Engineer: What is the target?

Analyst: A protein from Micromonas, possibly a single domain, belonging to the Hop2-Mnd1 complex, which helps load Rad51 and DMC1.

Engineer: And the site?

Analyst: A mostly helical surface with adjoining loops, mixing aromatic, aliphatic and charged side chains. Nothing here is measured: all structures and effects on binding are model predictions.

Engineer: The target sequence is: MSNLVLEYINAQNRPFNAQNIADALGRHGIKKGMAQKHLDSLTEKGEISVEVGGKSQVWYKVQDPDGVLPDDVLKEMEADKKIKAARLAELNGEVAKRKARMMQMAKQLTTKQMNIKIEQLTSENAKMEEKLVPMRASKGTSVSASEMKKMEDEFVKHVELWGTRRRNFNDALGTIMDSTGQTKKKLGDELGFEWDDAKATEKLDTYKKTVDTIKRKRAIEARQKKFKRMVA

The starting design, a 75-residue minibinder, is: MISFSPLSDEELERLIERFRREGGGSSAEELEAEIRALKEAGRLSPEQAAWLYDYFVLPAIAEAYMREIRRARSS

Predicted structure:
Amino acid sequence: MSNLVLEYINAQNRPFNAQNIADALGRHGIKKGMAQKHLDSLTEKGEISVEVGGKSQVWYKVQDPDGVLPDDVLKEMEADKKIKAARLAELNGEVAKRKARMMQMAKQLTTKQMNIKIEQLTSENAKMEEKLVPMRASKGTSVSASEMKKMEDEFVKHVELWGTRRRNFNDALGTIMDSTGQTKKKLGDELGFEWDDAKATEKLDTYKKTVDTIKRKRAIEARQKKFKRMVA
Amino acid sequence: MISFSPLSDEELERLIERFRREGGGSSAEELEAEIRALKEAGRLSPEQAAWLYDYFVLPAIAEAYMREIRRARSS
């Protein structure tokens, strides 16, 4: 694994950050974290060099300390650098085109589903507010078992919908991230989306546990009612 | 119809942060109405509005029902 990273850096003879290495060698199972570890190990061994600029690090091949090169060699190296720079710019342009196509596909999937659902959810929100207004006005009034069951059913419905939409969205983003090599944050900024924070994730997980509890209670109650009918 | 510029990145970040603070205290109807108004004014794309709905309105609906369930159990 470290040999693959060293071979790649030496062959390309240009600076890389950890994400560049992860992108280039992702097919060999090297993610950014693993790439960072390999780069740090190679640097410690003296097999590659690192340049630290503020928050960023770039790694490159150990340079030959020879002082003077013939003018013809320097011109060839400059020409090669220029060709590689032009190729890099071309590849970046192609990556940008592919990212744009993937973003359009993600928009189309989300937009089609949401247009249908906006009408449905708008109607459901109006019905929900109609239900909640009487409940709030009845302060101190006991809630019947039927009303409690209805509130629990609506809670389950909406937690499951939230979880499903979040999962579908994250799966679509994962596909784009794999195809483009972009980070989750950067892709979200380009698409105008914000990813879940820790609080949102914790809340959904908590509510999923509550949903499981409700479903287990309902299953037990159903078995008890079935048993009562058999004995009666 | 008056068309406004889309929200800047900074404006969108402030909106999202406000929704995170207010999502526990605002009704789902208030959040949805604001998202719809911004979408109709051209300040949000359809995709941004859909995302805000999924991440703030749906949880607000679930939270509202959980609050009512907890209140009813404490009565």
């Amino acid at each position: 694994m470290s040999n693959l990273v060293l071979e790649y850096i030496n062959a390309q003879n240009r600076p890389f950050n950890a994400q560049n290495i992860a992108d280039a060698l992702g097919r060999h199972g090297i993610k950014k974290g693993m790439a960072q570890k390999h780069l740090d190990s190679l640097t410690e061994k003296g097999e590659i060099s690192v340049e630290v600029g503020g928050k960023s690090q770039v790694w490159y091949k150990v340079q030959d300390p020879d002082g003077v090169l013939p003018d013809d060699v320097l011109k060839e190296m400059e020409a090669d650098k220029k060709i590689k720079a032009a190729r890099l710019a071309e590849l970046n342009g192609e990556v940008a085109k592919r990212k744009a196509r993937m973003m359009q596909m993600a928009k189309q999937l989300t937009t089609k589903q949401m247009n249908i659902k906006i009408e449905q959810l708008t109607s459901e929100n109006a019905k929900m507010e109609e239900k909640l207004v009487p409940m709030r006005a009845s302060k101190g009034t006991s809630v019947s078992a039927s009303e409690m069951k209805k509130m629990e059913d609506e809670f389950v419905k909406h937690v499951e919908l939230w979880g499903t939409r979040r999962r579908n969205f994250n799966d679509a983003l994962g596909t784009i991230m794999d195809s483009t090599g972009q980070t989750k944050k950067k892709l979200g900024d380009e698409l105008g989306f914000e990813w879940d924070d820790a609080k949102a994730t914790e809340k959904l997980d908590t509510y999923k546990k509550t949903v499981d509890t409700i479903k287990r209670k309902r299953a037990i109650e159903a078995r008890q009612k079935k048993f009562k009918r058999m004995v009666a | 119809m008056i068309s406004f510029s889309p929200l800047s990145d900074e404006e969108l970040e402030r909106l999202i942060e406000r929704f995170r603070r207010e999502g526990g205290g605002s009704s789902a109807e208030e959040l949805e109405a604001e998202i719809r108004a911004l979408k109709e004014a051209g300040r949000l794309s359809p995709e941004q509005a859909a995302w805000l709905y999924d991440y703030f309105v749906l949880p607000a609906i679930a939270e509202a029902y959980m609050r009512e369930i907890r209140r009813a159990r404490s009565s």

Each trial changes binder residues in the best design so far, which we call the reference. Trial 1 makes E to R at position 32, D to E at 54, Y to W at 55 and A to R at 64. In which direction does that push binding?

Analyst: Downward, by prediction. In the reference, the binder's third helix supplies most of the interface, with D54 forming a salt bridge to target R165 and Y55 resting against target R166. The variant has no reliable pose, so no single change can be blamed.

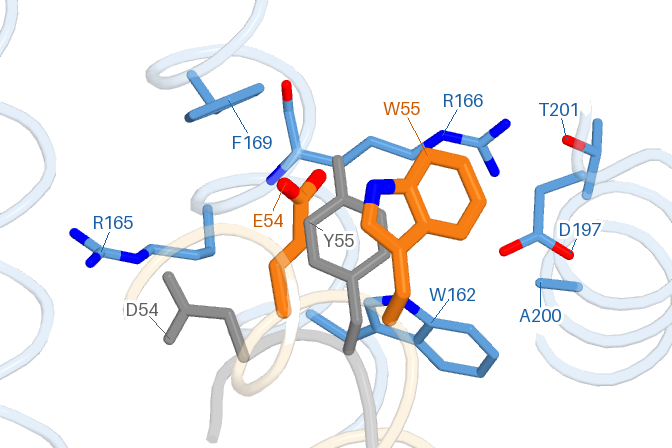
Y to W at 55 and D to E at 54 near target W162, R165 and R166, with old side chains gray, new ones orange and target residues blue. The close-ups each come from a single predicted structure, whose polar contacts are dashed; the description keeps to bonds found in a majority of the models.

Engineer: Trial 2 has W to K at position 51 and E to M at 68. Does that improve binding, or is it a liability?

Analyst: It improves predicted binding and becomes the reference. Binder K51 keeps tryptophan's contacts with target F169 and F193, presumably through its hydrocarbon stem, but loses E194. Position 68 trades a salt bridge with target R136 for nonpolar contact with target L132. The pose also shifts, and either change could be responsible for the gain.

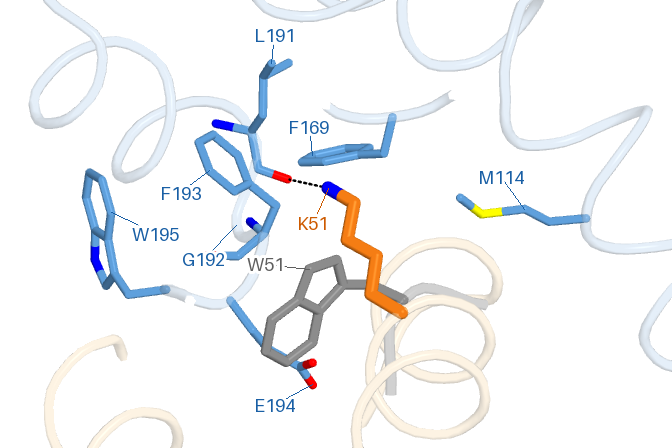
W to K at 51 beside target F169, F193 and E194.

Engineer: Quick question on trial 3: do D to Y at position 54 and A to F at 62 make it bind better?

Analyst: No, it is predicted to bind far worse, with no dependable pose. Tyrosine cannot keep the salt bridge to target R165, and phenylalanine may be too large where alanine meets target F155 and Y207.

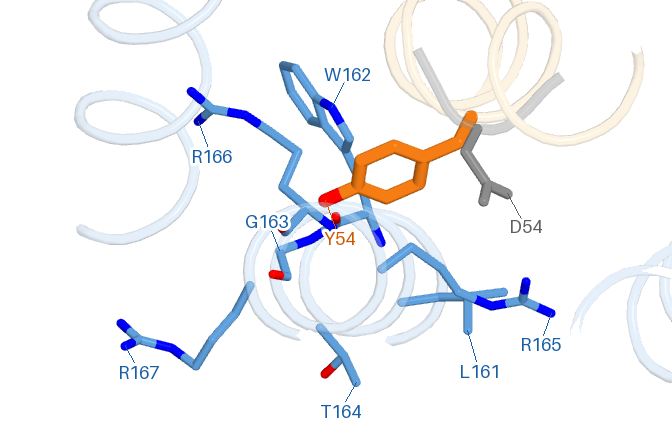
D to Y at 54, overlaid on the reference pose near target W162, R165 and R166.

Engineer: Trial 4 brings D to Q at position 54, P to F at 59, M to R at 68 and I to R at 69. Which way does binding move?

Analyst: Steeply downward in the prediction, and the pose is uncertain. Binder P59 normally lies against target W162, M68 against L132, and I69 against M148, M151 and E152. The arginines may bring charge into largely greasy surroundings, while position 54 loses its own charge.

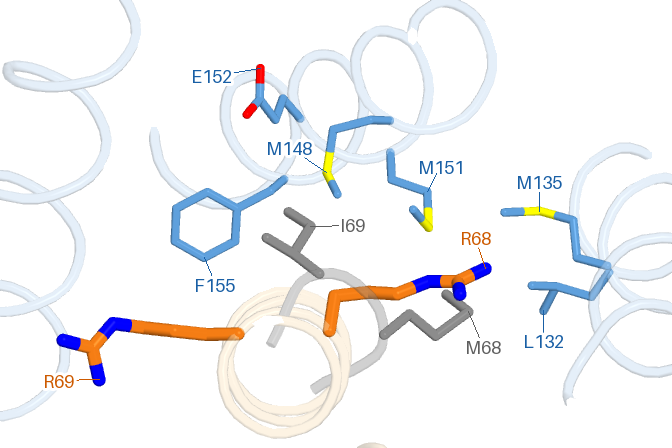
M to R at 68 and I to R at 69, overlaid on the reference pose near target L132, M148 and M151.

Engineer: Are R to H at position 36 and A to T at 72, in trial 5, an improvement or a liability?

Analyst: A large predicted liability. Neither residue at 36 holds a target contact. Threonine keeps alanine's contact with target V143 and adds M148, and binder M68 reaches target M128 as the pose moves. These contacts don't explain the drop.

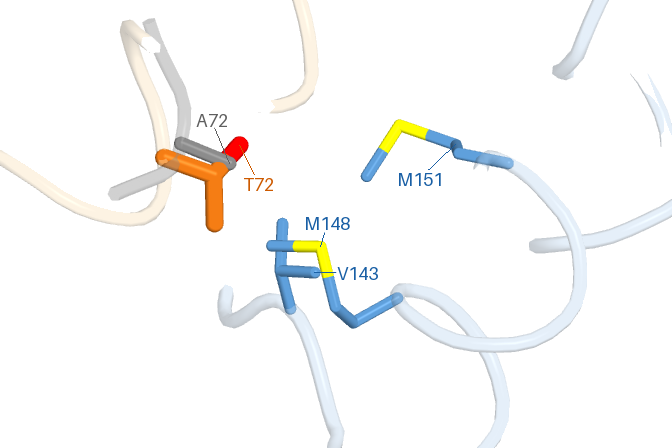
A to T at 72 beside target V143, M148 and M151.

Engineer: Does trial 6, Y to F at position 53 and A to V at 62, make it bind better?

Analyst: No, predicted binding falls sharply. Position 53 has no lasting target contact either way. Valine keeps target F155 and Y207 and adds H158, V159 and W162, while binder Y65 loses target M151. Fuller packing at 62 doesn't guarantee a gain, and the cause of the loss is unclear.

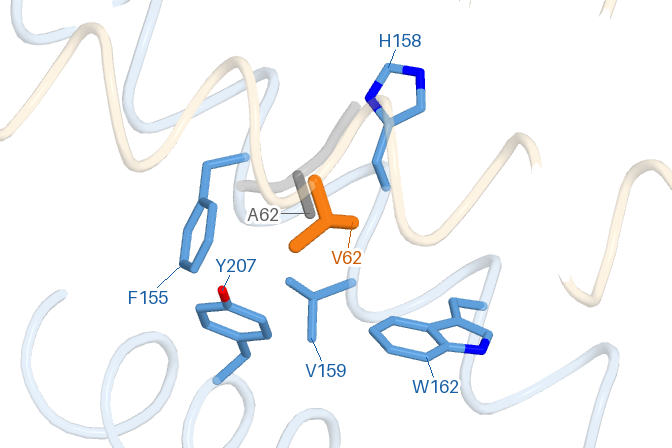
A to V at 62 among target F155, H158, V159, W162 and Y207.

Engineer: Trial 7 combines R to I at position 36, A to I at 50, D to K at 54 and P to Y at 59. Where does that push binding?

Analyst: Far downward, the model says, with no trustworthy pose. Positions 36 and 50 have no stable contacts to lose. Lysine puts a positive charge where aspartate pairs with target R165, which could repel, and tyrosine may disturb the fit against target W162.

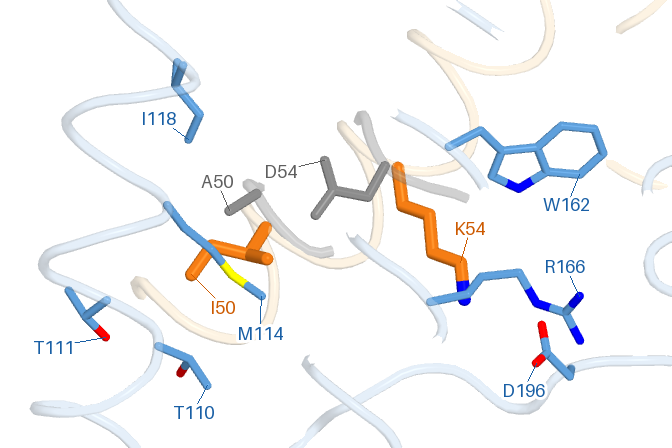
D to K at 54 and A to I at 50, overlaid on the reference pose near target M114, W162 and R166.

Engineer: Trial 8 pairs D to Y at position 54 with E to V at 63. Improvement or liability?

Analyst: A serious liability, as computed, and the pose is unresolved. Both changes remove acids that form salt bridges, 54 with target R165 and 63 with target K203. Losing them together may leave the helix poorly anchored.

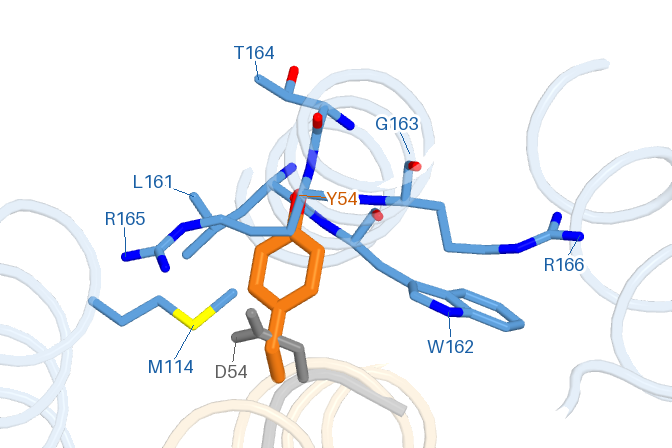
D to Y at 54, overlaid on the reference pose near target W162, R165 and R166.

Engineer: Trial 9 makes E to Q at position 32, F to G at 56, E to Q at 63 and R to E at 73. Does it bind better?

Analyst: No, the model expects much weaker binding and settles on no pose. Glutamine at 63 cannot form the salt bridge with target K203, and glutamate at 73 could repel arginine's former partner, target E152. Positions 32 and 56 make no consistent contact, though glycine could destabilize the binder's helix.

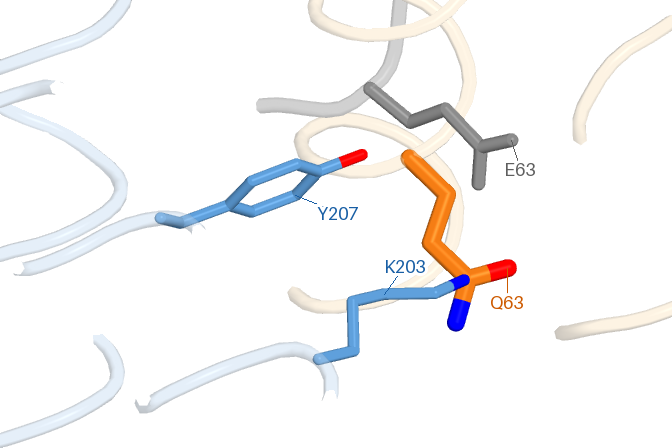
E to Q at 63, overlaid on the reference pose beside target K203 and Y207.

Engineer: In trial 10, which way do K to W at position 51 and D to E at 54 send binding?

Analyst: Strongly downward, by prediction, without a credible pose. Tryptophan sits against target F169 and F193 in the starting design, so suspicion leans toward glutamate. It keeps the charge, but its extra length may suit target R165 poorly. That remains an inference.

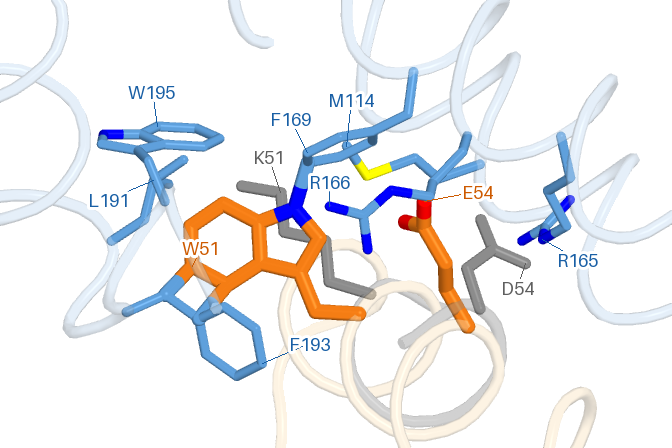
K to W at 51 and D to E at 54 near target R165, F169 and F193.

Engineer: Trial 11 has Y to K at position 55 and Y to W at 65. Do they help or hurt?

Analyst: They are predicted to hurt badly. Position 55 leaves target R166 and only grazes the target's E194 to D196 loop. Tryptophan meets the same target M151, E154 and F155 as tyrosine, so its bulk adds no partners. The pose moves, and binder R20 loses its salt bridge to target D197.

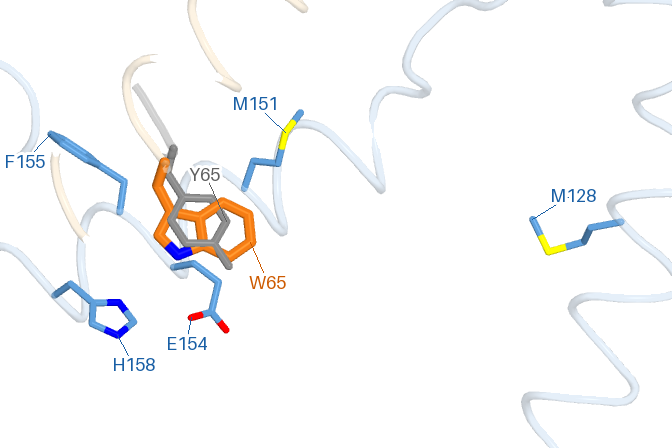
Y to W at 65 beside target M151, E154 and F155.

Engineer: Do R to E at position 36 and Q to R at 48 give better binding in trial 12?

Analyst: No, predicted binding stays about the same, so the reference stands. Position 36 remains out of steady contact, and arginine at 48 merely brushes target W195. The pose shifts and binder I16 reaches W195 too, to no clear benefit.

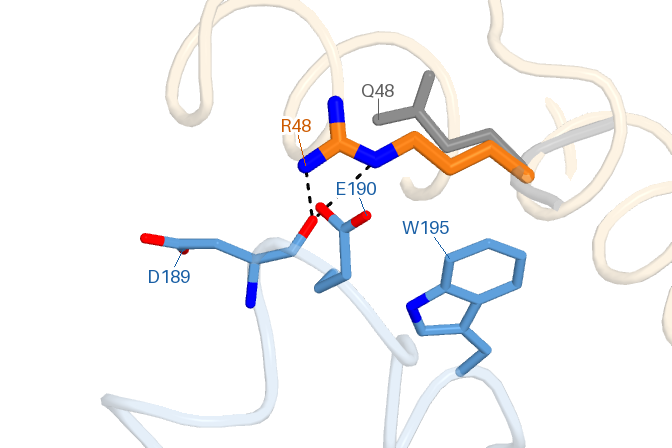
Q to R at 48 near target D189, E190 and W195, with the old binder overlaid on the new pose.

Engineer: Trial 13 makes E to I at position 47 and Y to L at 65. In which direction does binding go?

Analyst: Upward in the prediction, and both changes carry forward. Glutamate at 47 has no settled contact, whereas isoleucine nestles among target M114, I118, F169, L191 and F193, a nonpolar patch that plausibly suits it better. Leucine at 65 keeps target F155 and swaps M151 and E154 for L132, M135 and H158. The shifted pose also pairs binder E29 with target R136 and hydrogen-bonds binder Q48 to the backbone of target G192. The credit can't be divided.

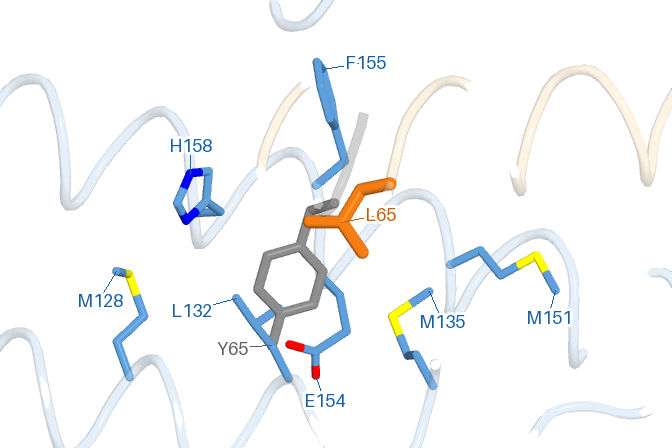
Y to L at 65 among target L132, M135, F155 and H158.

Engineer: Trial 14 has K to W at position 51 and D to Y at 54. Improvement or liability?

Analyst: A major predicted liability. Tryptophan touches target F169 and F193, just as lysine does. Tyrosine lies against target L121, R165 and F169, but the salt bridge is gone. So are the hydrogen bonds from binder Q48 to target G192 and from the backbone of binder A50 to target R165. The new packing apparently doesn't repay those polar losses.

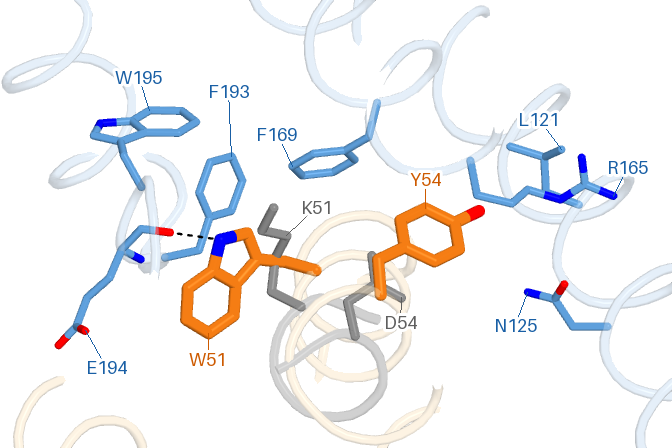
K to W at 51 and D to Y at 54 near target L121, R165, F169 and F193.

Engineer: Trial 15 makes K to H at position 39, K to W at 51, D to Y at 54 and A to V at 62. Does it bind better?

Analyst: Yes, predicted binding goes up, and this becomes the reference. In a shifted pose, binder W51 adds a hydrogen bond to the backbone of target E194. Binder Y54 packs against target R165, R166 and F169 and hydrogen-bonds to D196, perhaps compensating for the salt bridge. Position 62 extends from target Y207 to F155, H158, V159 and W162, while 39 has no steady contact.

Only 39 and 62 distinguish this from trial 14. Valine may seat the helix so both aromatics find polar partners, though histidine's role isn't excluded. Valine also appears in the trial 6 loss, so context seems to matter.

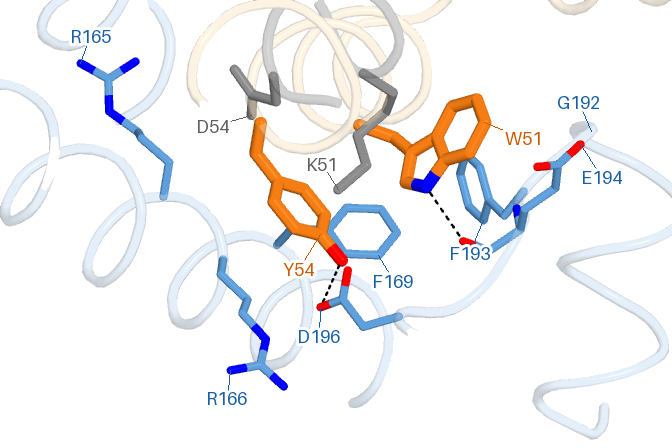
K to W at 51 and D to Y at 54 beside target R165, F169, E194 and D196.

Engineer: Where does trial 16, E to Y at position 32 and I to W at 69, push binding?

Analyst: A long way down, as modelled, with no convincing pose. Binder E32 only skims target N125, but I69 fits against target M151, E152 and F155, where tryptophan may be too bulky.

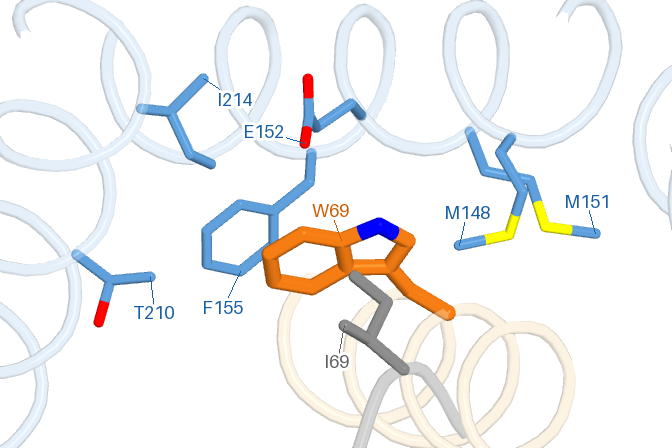
I to W at 69 near target M151, E152 and F155.

Engineer: Are V to F at position 62 and R to Q at 73 a gain or a liability in trial 17?

Analyst: A heavy predicted liability, and the pose is in doubt. Valine is already surrounded by target F155, H158, V159, W162 and Y207, so a ring may not fit, consistent with trial 3. Glutamine also forfeits the salt bridge with target E152.

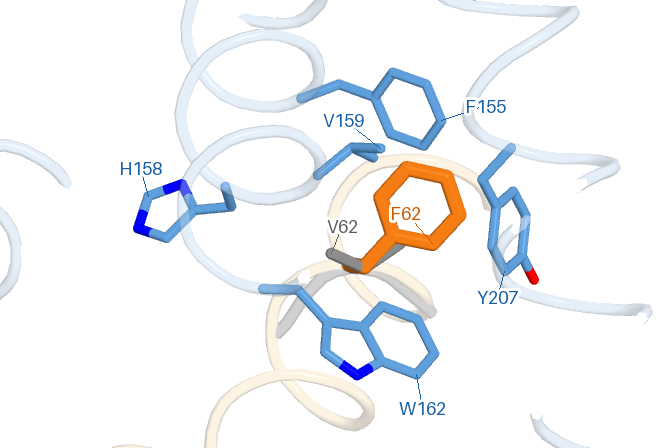
V to F at 62, overlaid on the reference pose among target F155, W162 and Y207.

Engineer: Trial 18 has E to Q at position 29 and P to L at 59. Is binding better?

Analyst: No, it is predicted to be far worse. Position 29 goes from grazing target M128 to resting on E129. Leucine keeps proline's contact with target W162 and adds K203. The pose shifts, separating binder I16 from target G192, I47 from A172 and Y53 from R165, though other contacts form. Replacing proline may reshape the helix, but the contacts don't settle the cause.

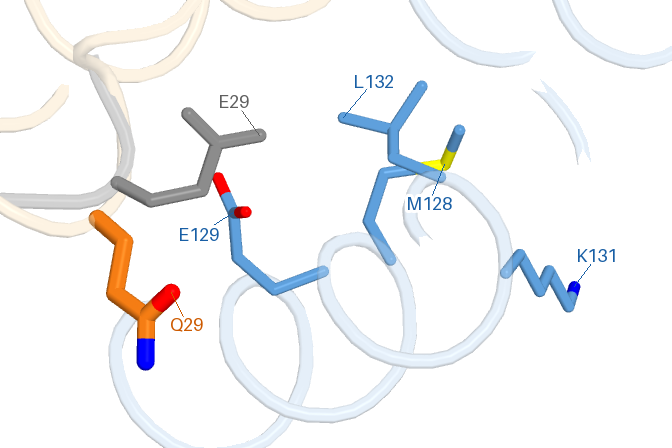
E to Q at 29 near target M128, E129 and L132.

Engineer: Which design is best overall?

Analyst: That of trial 15, predicted to bind far better than the start, with a confidently modelled interface. It carries H39, I47, Y54, V62, L65 and M68, with position 51 back to tryptophan.

Its sequence is: MISFSPLSDEELERLIERFRREGGGSSAEELEAEIRALHEAGRLSPIQAAWLYYYFVLPAIVEALMRMIRRARSS

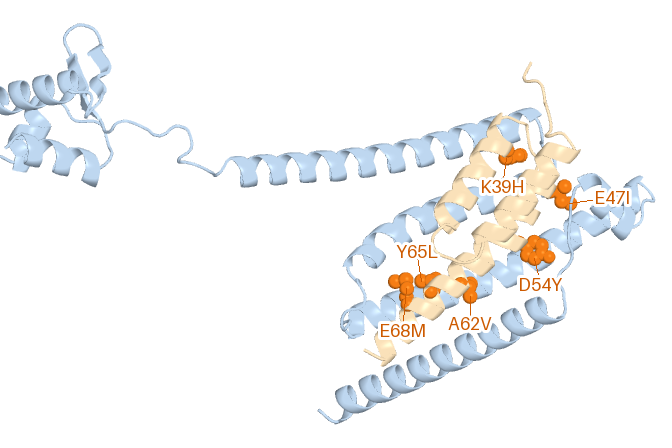
The final complex, with the target pale blue, the binder pale orange and side chains that differ from the start as orange spheres.

Engineer: So what does this target want from a binder?

Analyst: The predictions favor a long helix with closely fitted nonpolar side chains. At one end, they favor isoleucine at binder position 47 against target F169 and F193. Alongside, tryptophan at 51 and tyrosine at 54 work when they also hydrogen-bond to the target's E194 backbone and D196. Otherwise, aspartate at 54 paired with target R165 looks safer.

Further along, binder L58 and P59 cover target W162, and compact aliphatic residues at 62, 65 and 69 surround target F155, with M68 against target M151. Salt bridges link binder R20 to target E194, E63 to K203 and R73 to E152.

The predictions argue against phenylalanine at 62, tryptophan or arginine at 69, replacing P59, and removing the charges at 63 and 73. Every trial combines changes, so these are leanings, and each side chain needs judging together with its neighbors.